# A helical minibinder on a Fido domain-containing protein

The starting design is a 64-residue, three-helix minibinder set against a largely helical face of its target, a Fido domain-containing protein from the Terrabacteria group. All structures and binding outcomes here are computed predictions, with no measurements behind them.

Target sequence: MIVYLDEDDLVAAATAFLGHPPAVRDFGLLSSALARPAASMYGVEAYPALDEKAAALLLSVTKNHALIDGNKRLGWVAVRLFYALNGVRLVMPQDTAYALVVGVAAGEIDDVETVARRLAEHVVRRES

Starting design: METPRERFRRLERKILRASPGITVREVRRSLVEAAVIFGDPPYDFRDNGPAAQFRALEEFLERQ

The two are predicted to dock like this:
């Protein structure tokens, strides 16, 4: 069973990395981003795999622009916390994470399957 | 009235309950990584690494 983030979770995370409560431009956009990973049509999940759910979350949090400031940071944190909620560690090199999130924000990477593959390459469950 | 510290601790507890193998340090690392990777403006400081960011996060949580 997949465990999902909620609005309180994202507000708490943003408050911590900003050092103050986030300025939320549109709570509807935040709710929309949070609902995306569990989206279904006619009882069939749009994103059945964990990495696809994480990718959908990254794309929608980063691109929906619900906050005045910190949307890229929130997108990355959200994905990390989502994996942690589900017992998975995401260990991605800093330059790779930067390129992924910036590419998503710029619209250069905009499909769930590409993002999911990039994330899956860095999911770690093995000893080093 | 819930403080930012209490709200963040609730998020930590939610994660630790769902995934007992995850530590508090790992949860906080995700926030520290976001600050290091995506700080705005881009960081060009000698001491903006994970240790400095952990201290800043802990200071924020203690001041609330």
């Amino acid at each position: 069973m997949i465990v999902y983030l909620d609005e309180d979770d994202l507000v708490a995370a943003a408050t911590a990395f900003l050092g103050h409560p986030p300025a939320v431009r549109d709570f509807g956009l935040l709710s929309s981003a949070l609902a995306r990973p569990a989206a279904s049509m006619y009882g069939v999940e749009a994103y059945p795999a964990l990495d696809e759910k994480a990718a959908a979350l990254l794309l929608s949090v980063t691109k929906n622009h619900a906050l005045i400031d910190g949307n890229k940071r929130l997108g990355w944190v959200a994905v990390r916390l989502f994996y942690a909620l589900n017992g998975v560690r995401l260990v991605m090199p800093q330059d790779t994470a930067y390129a992924l999130v910036v590419g998503v924000a710029a619209g250069e990477i905009d499909d769930v399957e590409t993002v999911a593959r990039r994330l899956a390459e860095h999911v770690v469950r093995r000893e080093s | 009235m819930e403080t930012p510290r209490e709200r963040f601790r609730r998020l930590e507890r939610k994660i630790l309950r769902a995934s007992p193998g995850i530590t508090v340090r790992e949860v906080r690392r995700s926030l520290v990584e976001a600050a290091v990777i995506f700080g705005d403006p881009p960081y060009d400081f000698r001491d903006n690494g994970p240790a400095a960011q952990f201290r800043a996060l802990e200071e924020f949580l203690e001041r609330q």

Binder helix 1 lies along the target's Asp8 to Ala16 and reaches across to its Ala84 and Leu85. The following loop passes target Arg89, and helix 2 crosses target Arg80 to place binder Phe38 among the target's Arg73, Trp76, Tyr98 and Val101. Helix 3 covers target Thr15, Ala16 and Gly19.

Each step makes substitutions in the template, meaning the best binder so far.

## Helix 2 and its flanks

The first step changes Glu26 to Arg and Phe60 to Tyr. Glu26 forms a salt bridge with target Arg89, while Phe60 rests on target Thr15, Ala16 and Gly19. Predicted binding goes down sharply, and the template stands. The variant cannot be placed reliably, so there are no new contacts to read. Repulsion between the new arginine and target Arg89 is plausible, but the tyrosine may contribute too.

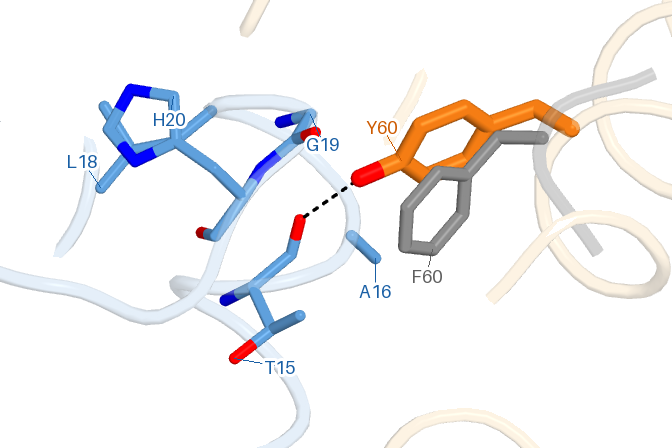
Phe60 to Tyr near target Thr15, Ala16 and Gly19, with the old side chain gray, the new one orange and target residues blue. In every panel, a dashed line is a polar contact in that particular model; the description keeps to bonds found in a majority of the models.

Next come Ile37 to Lys and Phe38 to Arg. Ile37 lies against target Gln94 and Tyr98, and Phe38 fills the neighbouring site at target Trp76. Our model suggests that the pair severely hinders recognition of the target, and it is dropped. No dependable binding mode emerges, probably because two cations are poor replacements on a largely hydrophobic surface bordered by target Arg73.

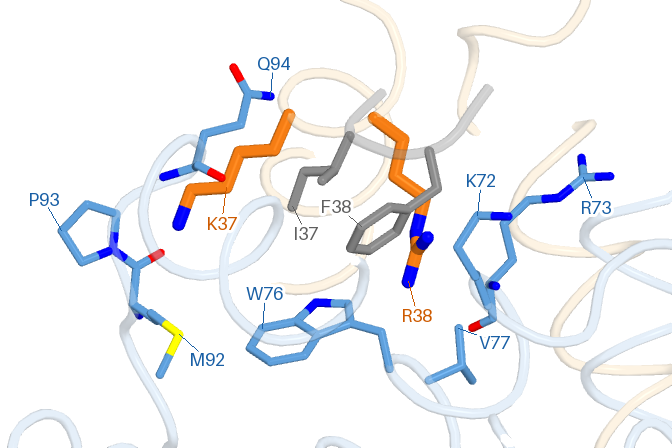
Ile37 to Lys and Phe38 to Arg, overlaid on the template's pose near target Arg73, Trp76 and Gln94.

The third step takes Glu26 to Asp, shortening the partner of target Arg89, and Gly39 to Ala, at a loop position with no lasting target contact. Predicted binding is improved, and this becomes the template. Asp26 keeps the salt bridge, and Ala39 gains no steady partner, so the contacts do not explain the gain. A shorter acid or a stiffer loop might cost less to order on binding.

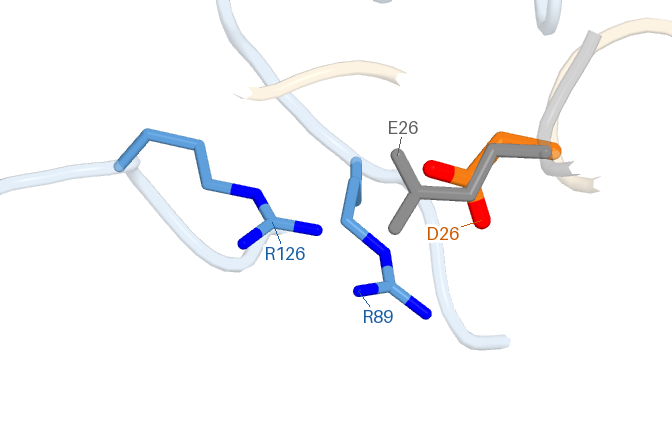
Glu26 to Asp, with target Arg89 and Arg126.

Phe8 to Met is then combined with Leu31 to Asn. Both original residues cover target Ala13 and Ala16, and Leu31 also reaches target Phe17 and Val77. In the prediction, this binder underperforms the template by a wide margin and is set aside. Its position on the target is uncertain. An amide is costly to bury on so nonpolar a patch, though losing the Phe8 ring could also matter.

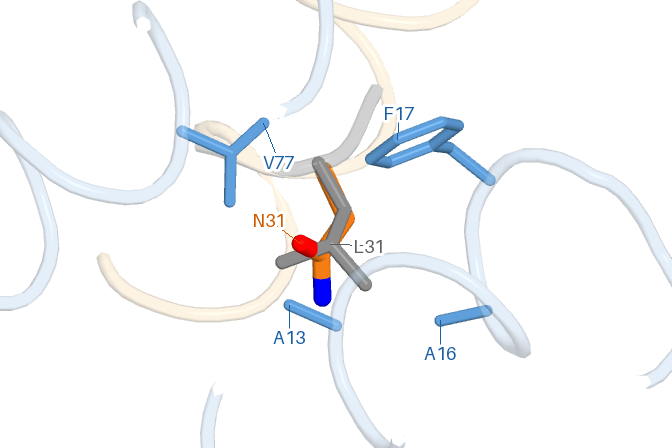
Leu31 to Asn among target Ala13, Ala16, Phe17 and Val77.

## The end of helix 2 and the loops

The fifth step changes Phe38 to Asp and Asp40 to Glu. Phe38 still contacts target Arg73, Trp76, Tyr98 and Val101, while Asp40 sits near the like charge of target Asp69. Computed binding falls steeply, so neither is kept. Asp38 forms a salt bridge with target Arg73 but abandons the rest of the site, and Glu40 only grazes target Tyr98. An ion pair apparently cannot repay the lost aromatic packing.

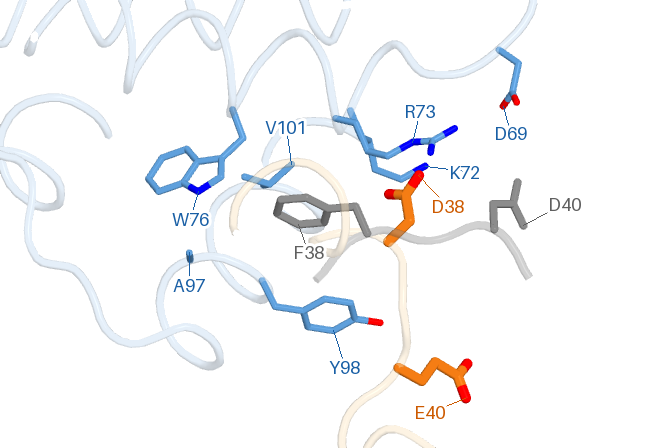
Phe38 to Asp and Asp40 to Glu, with target Asp69, Arg73, Trp76 and Tyr98.

Gly21 to Glu and Phe38 to Ser follow, replacing the same ring along with a glycine whose backbone hydrogen-bonds to target Arg126. Our model suggests that recognition suffers greatly, and the template is unchanged. Glu21 holds no steady contact, and Ser38 reaches only target Lys72 and Arg73. Emptying the aromatic site is again the likely cause, although the loss of the loop glycine cannot be separated from it.

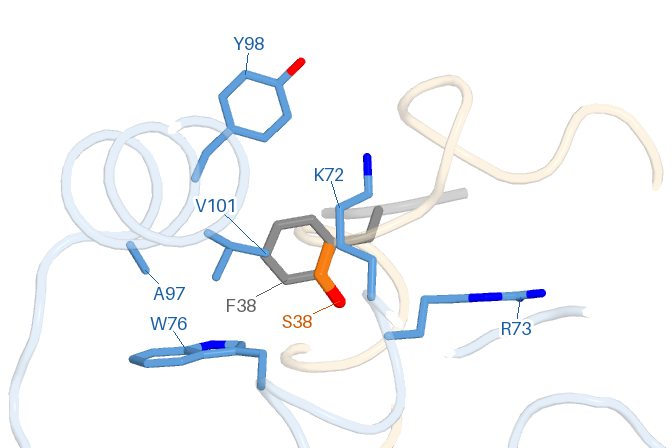
Phe38 to Ser, with target Lys72, Arg73, Trp76, Tyr98 and Val101.

## Helix 1 and the turn into helix 2

The seventh step makes Phe8 to Leu and Lys14 to Arg. Phe8 covers target Ala13 and Ala16. Lys14 bridges target Asp6 and Asp9, hydrogen-bonds to the backbone of target Tyr4 and leans on target Leu85. Predicted binding is badly impaired, and both are discarded. The variant has no trustworthy placement. These substitutions look conservative, but leucine is smaller than the ring, and a flat guanidinium may not fit where an ammonium group did.

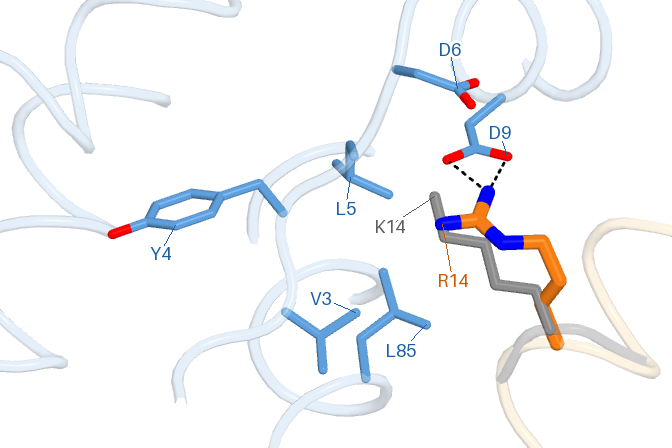
Lys14 to Arg, with target Tyr4, Asp6, Asp9 and Leu85.

Ile22 to Phe is made alone, at a loop position that touches target Ala84 in this template. The binder is predicted to outperform the template and replaces it. The ring keeps that contact and extends over target Gly87 and Arg89, while the backbone of binder Gly21 gains a hydrogen bond to the same arginine. A broader side chain probably seats the binder's loop more fully against the target's.

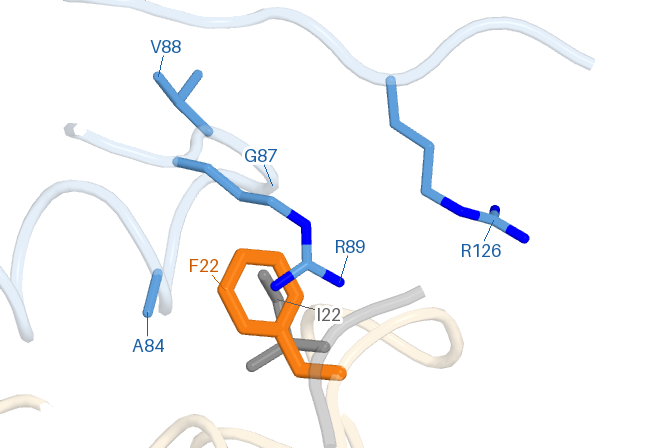
Ile22 to Phe, with target Ala84, Gly87, Val88 and Arg89.

## The middle of the interface

The ninth step pairs Ser30 to Ile with Asp44 to Gly. Ser30 touches and hydrogen-bonds to target Arg80, whereas Asp44 has no persistent target partner. Predicted binding goes up, and both are carried forward. Ile30 gives up the hydrogen bond but lies against target Val77, Arg80 and Leu81, as binder Ile15 and Leu31 cede some of their contacts. Better hydrophobic filling is the likely reason, though an indirect effect of Gly44 is not excluded.

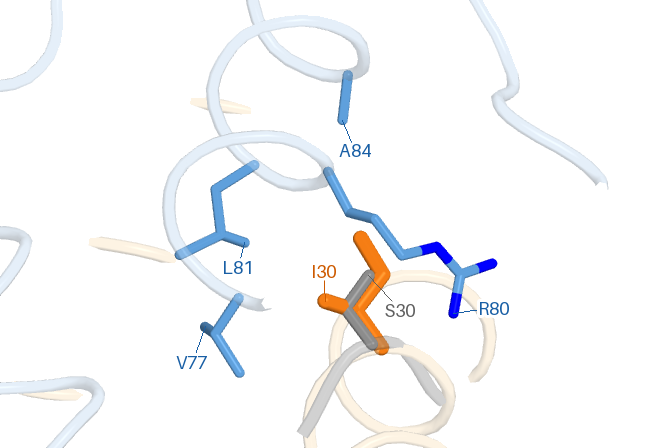
Ser30 to Ile, with target Val77, Arg80, Leu81 and Ala84.

Leu31 to Asn returns, now with Phe38 to Tyr. Leu31 here contacts target Ala16 and Phe17, and Phe38 occupies its usual site. Our model suggests that the pair hinders recognition, so the template stays. Asn31 hydrogen-bonds to the backbone of target Ala13, and Tyr38 keeps the ring's contacts while bonding to the backbone of target Ala97. The new bonds may not repay the cost of stripping water from these polar groups.

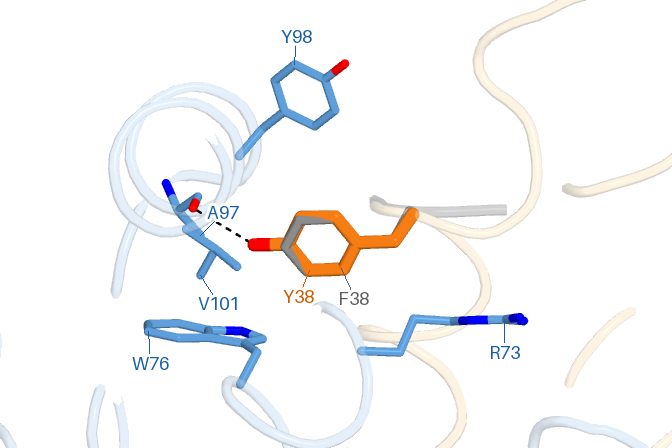
Phe38 to Tyr, with target Arg73, Trp76, Ala97, Tyr98 and Val101.

Ala35 to Ile enlarges a residue that only brushes target Arg73. Predicted binding is roughly preserved, and the alanine is retained. Ile35 reaches target Phe17. Meanwhile binder Asp40 takes over from binder Ala34 against target Arg73, but also approaches the like charge of target Asp69. The gains and losses may simply cancel.

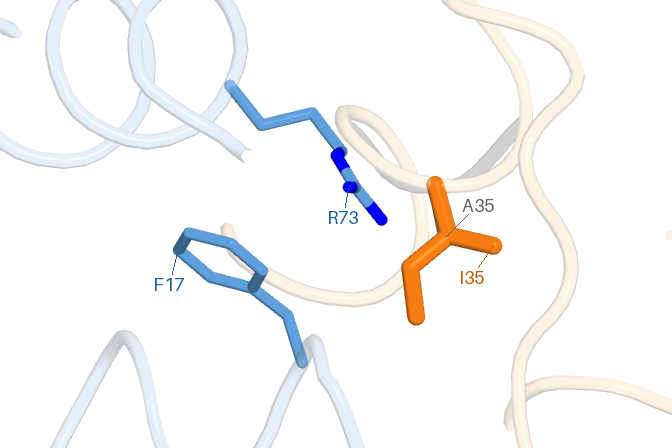
Ala35 to Ile, with target Phe17 and Arg73.

## Helices 1 and 3

The twelfth step combines Arg7 to Met with Leu57 to Tyr. Arg7 forms a salt bridge with target Asp8 and touches target Ala12, and Leu57 rests on target Ala16. The modelled binder underperforms the template and is not kept. Met7 trades the salt bridge for contact with target Val11. Tyr57 finds no new partner, and binder Leu31 loses target Phe17, which could reflect crowding by the larger ring.

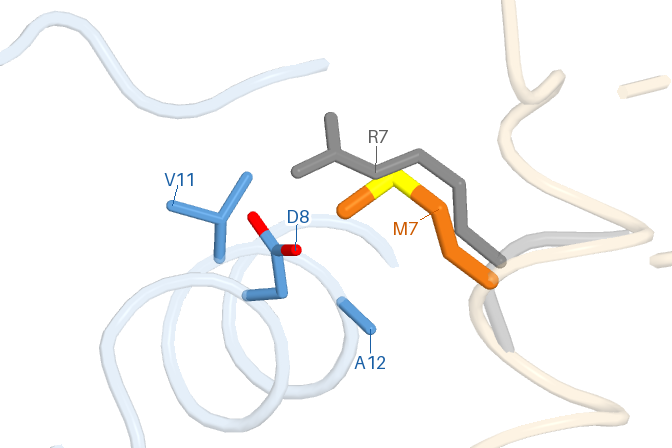
Arg7 to Met, with target Asp8, Val11 and Ala12.

Arg7 to Met is then made alone, again removing the bridge to target Asp8. Predicted binding stays put, and so does the template. Met7 lies on target Val11 and Ala12, and this nonpolar contact seems to make up for the ion pair. That points to Tyr57, alone or in combination, as the liability in the previous step.

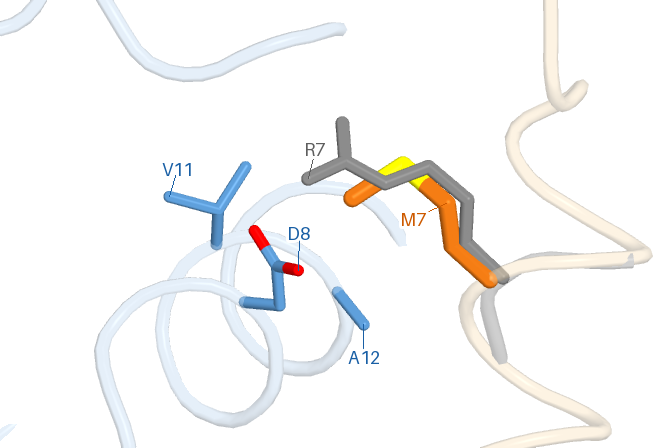
Arg7 to Met as a single substitution, beside target Asp8, Val11 and Ala12.

Next are Lys14 to Leu and Phe60 to Trp. Lys14 holds its polar network with target Tyr4, Asp6 and Asp9, and Phe60 covers target Thr15, Ala16 and Gly19. Our model suggests that recognition is essentially unaffected, and neither is adopted. Leu14 merely skims target Leu85, while Trp60 stays on target Thr15 and Ala16. Binder Arg7 picks up a salt bridge to target Asp6, which may soften the loss of the lysine, or the tryptophan may compensate.

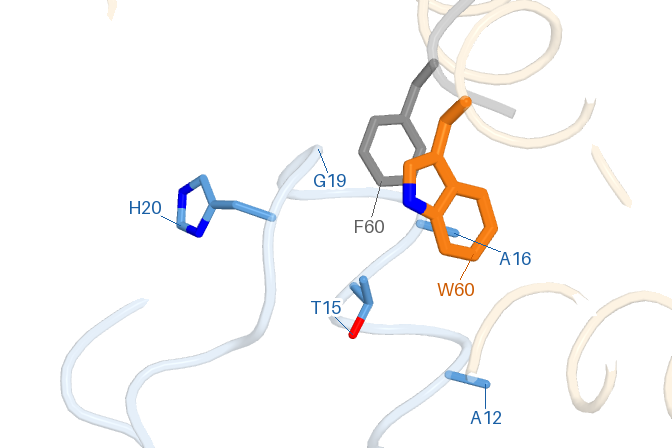
Phe60 to Trp, with target Thr15, Ala16, Gly19 and His20.

Ala18 to Gly and Leu57 to Ala shorten residues that touch target Leu85 and Ala16, respectively. Predicted binding is heavily impaired, and the pair is rejected. Neither new residue keeps a steady hold on the target, and contacts along helix 1 rearrange. Lost packing is a likely cause, and glycine may also loosen the end of that helix, but their shares are unknown.

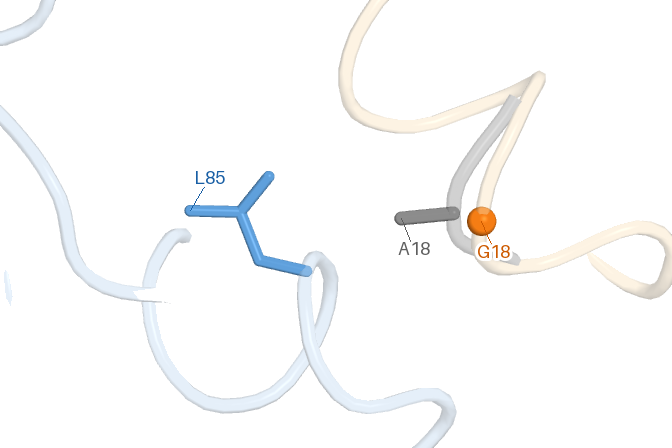
Ala18 to Gly beside target Leu85.

Arg9 to Glu reverses a charge on helix 1, at a position with no stable target contact. The binder is predicted to perform like the template, which is retained. Glu9 does not engage the target either, so its charge probably matters little despite the target's acidic patch along this helix.

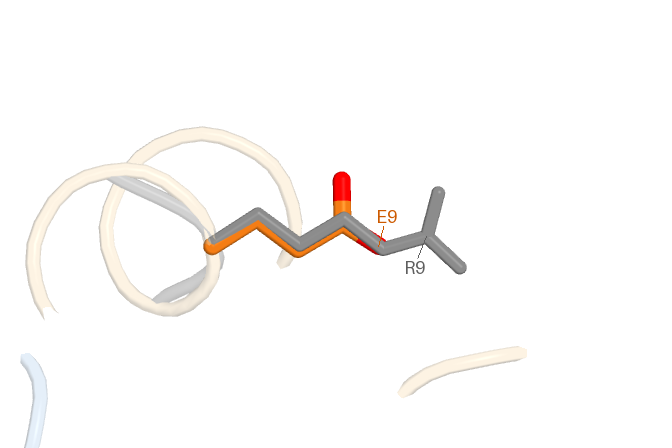
Arg9 to Glu, with no target residue near enough to be drawn.

## The interface as a whole

The best design is the template from the ninth step, carrying Ile22 to Phe, Glu26 to Asp, Ser30 to Ile, Gly39 to Ala and Asp44 to Gly. It is predicted to bind far better than the start, with a confidently modelled interface.

Final design: METPRERFRRLERKILRASPGFTVRDVRRILVEAAVIFADPPYGFRDNGPAAQFRALEEFLERQ

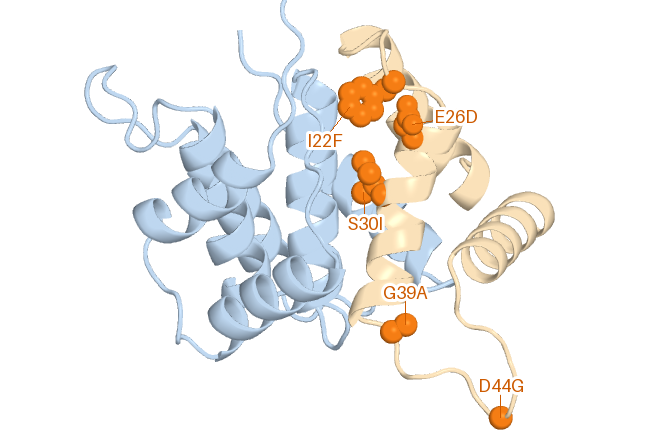
The final complex, with the target pale blue, the binder pale orange and side chains that differ from the start as orange spheres.

The predictions favor a binder with a broad, well-fitted nonpolar face. Phenylalanine at binder position 22, over the target's Ala84 and Gly87 to Arg89, is the only gain traced to a single substitution. Paired substitutions support isoleucine at 30 against target Val77 and Leu81, leucine at 31 by target Phe17, and phenylalanine at 38 by target Trp76 and Tyr98, with isoleucine beside it at 37. They also favor keeping binder Phe8 and Leu57 over target Ala16, and binder Ala18 on target Leu85.

Around that face, the predictions favor an acid at binder position 26, opposite target Arg89. Lysine at 14 suits target Asp6 and Asp9, although leucine there is tolerated alongside tryptophan at 60. Binder positions 7, 9 and 35 accept the substitutions tried. The designs predicted to fare worse are mostly those that bring charged or polar groups into the nonpolar face, shrink its side chains or set a cation against target Arg89. Those are the changes to avoid, even when they offer a new hydrogen bond or salt bridge.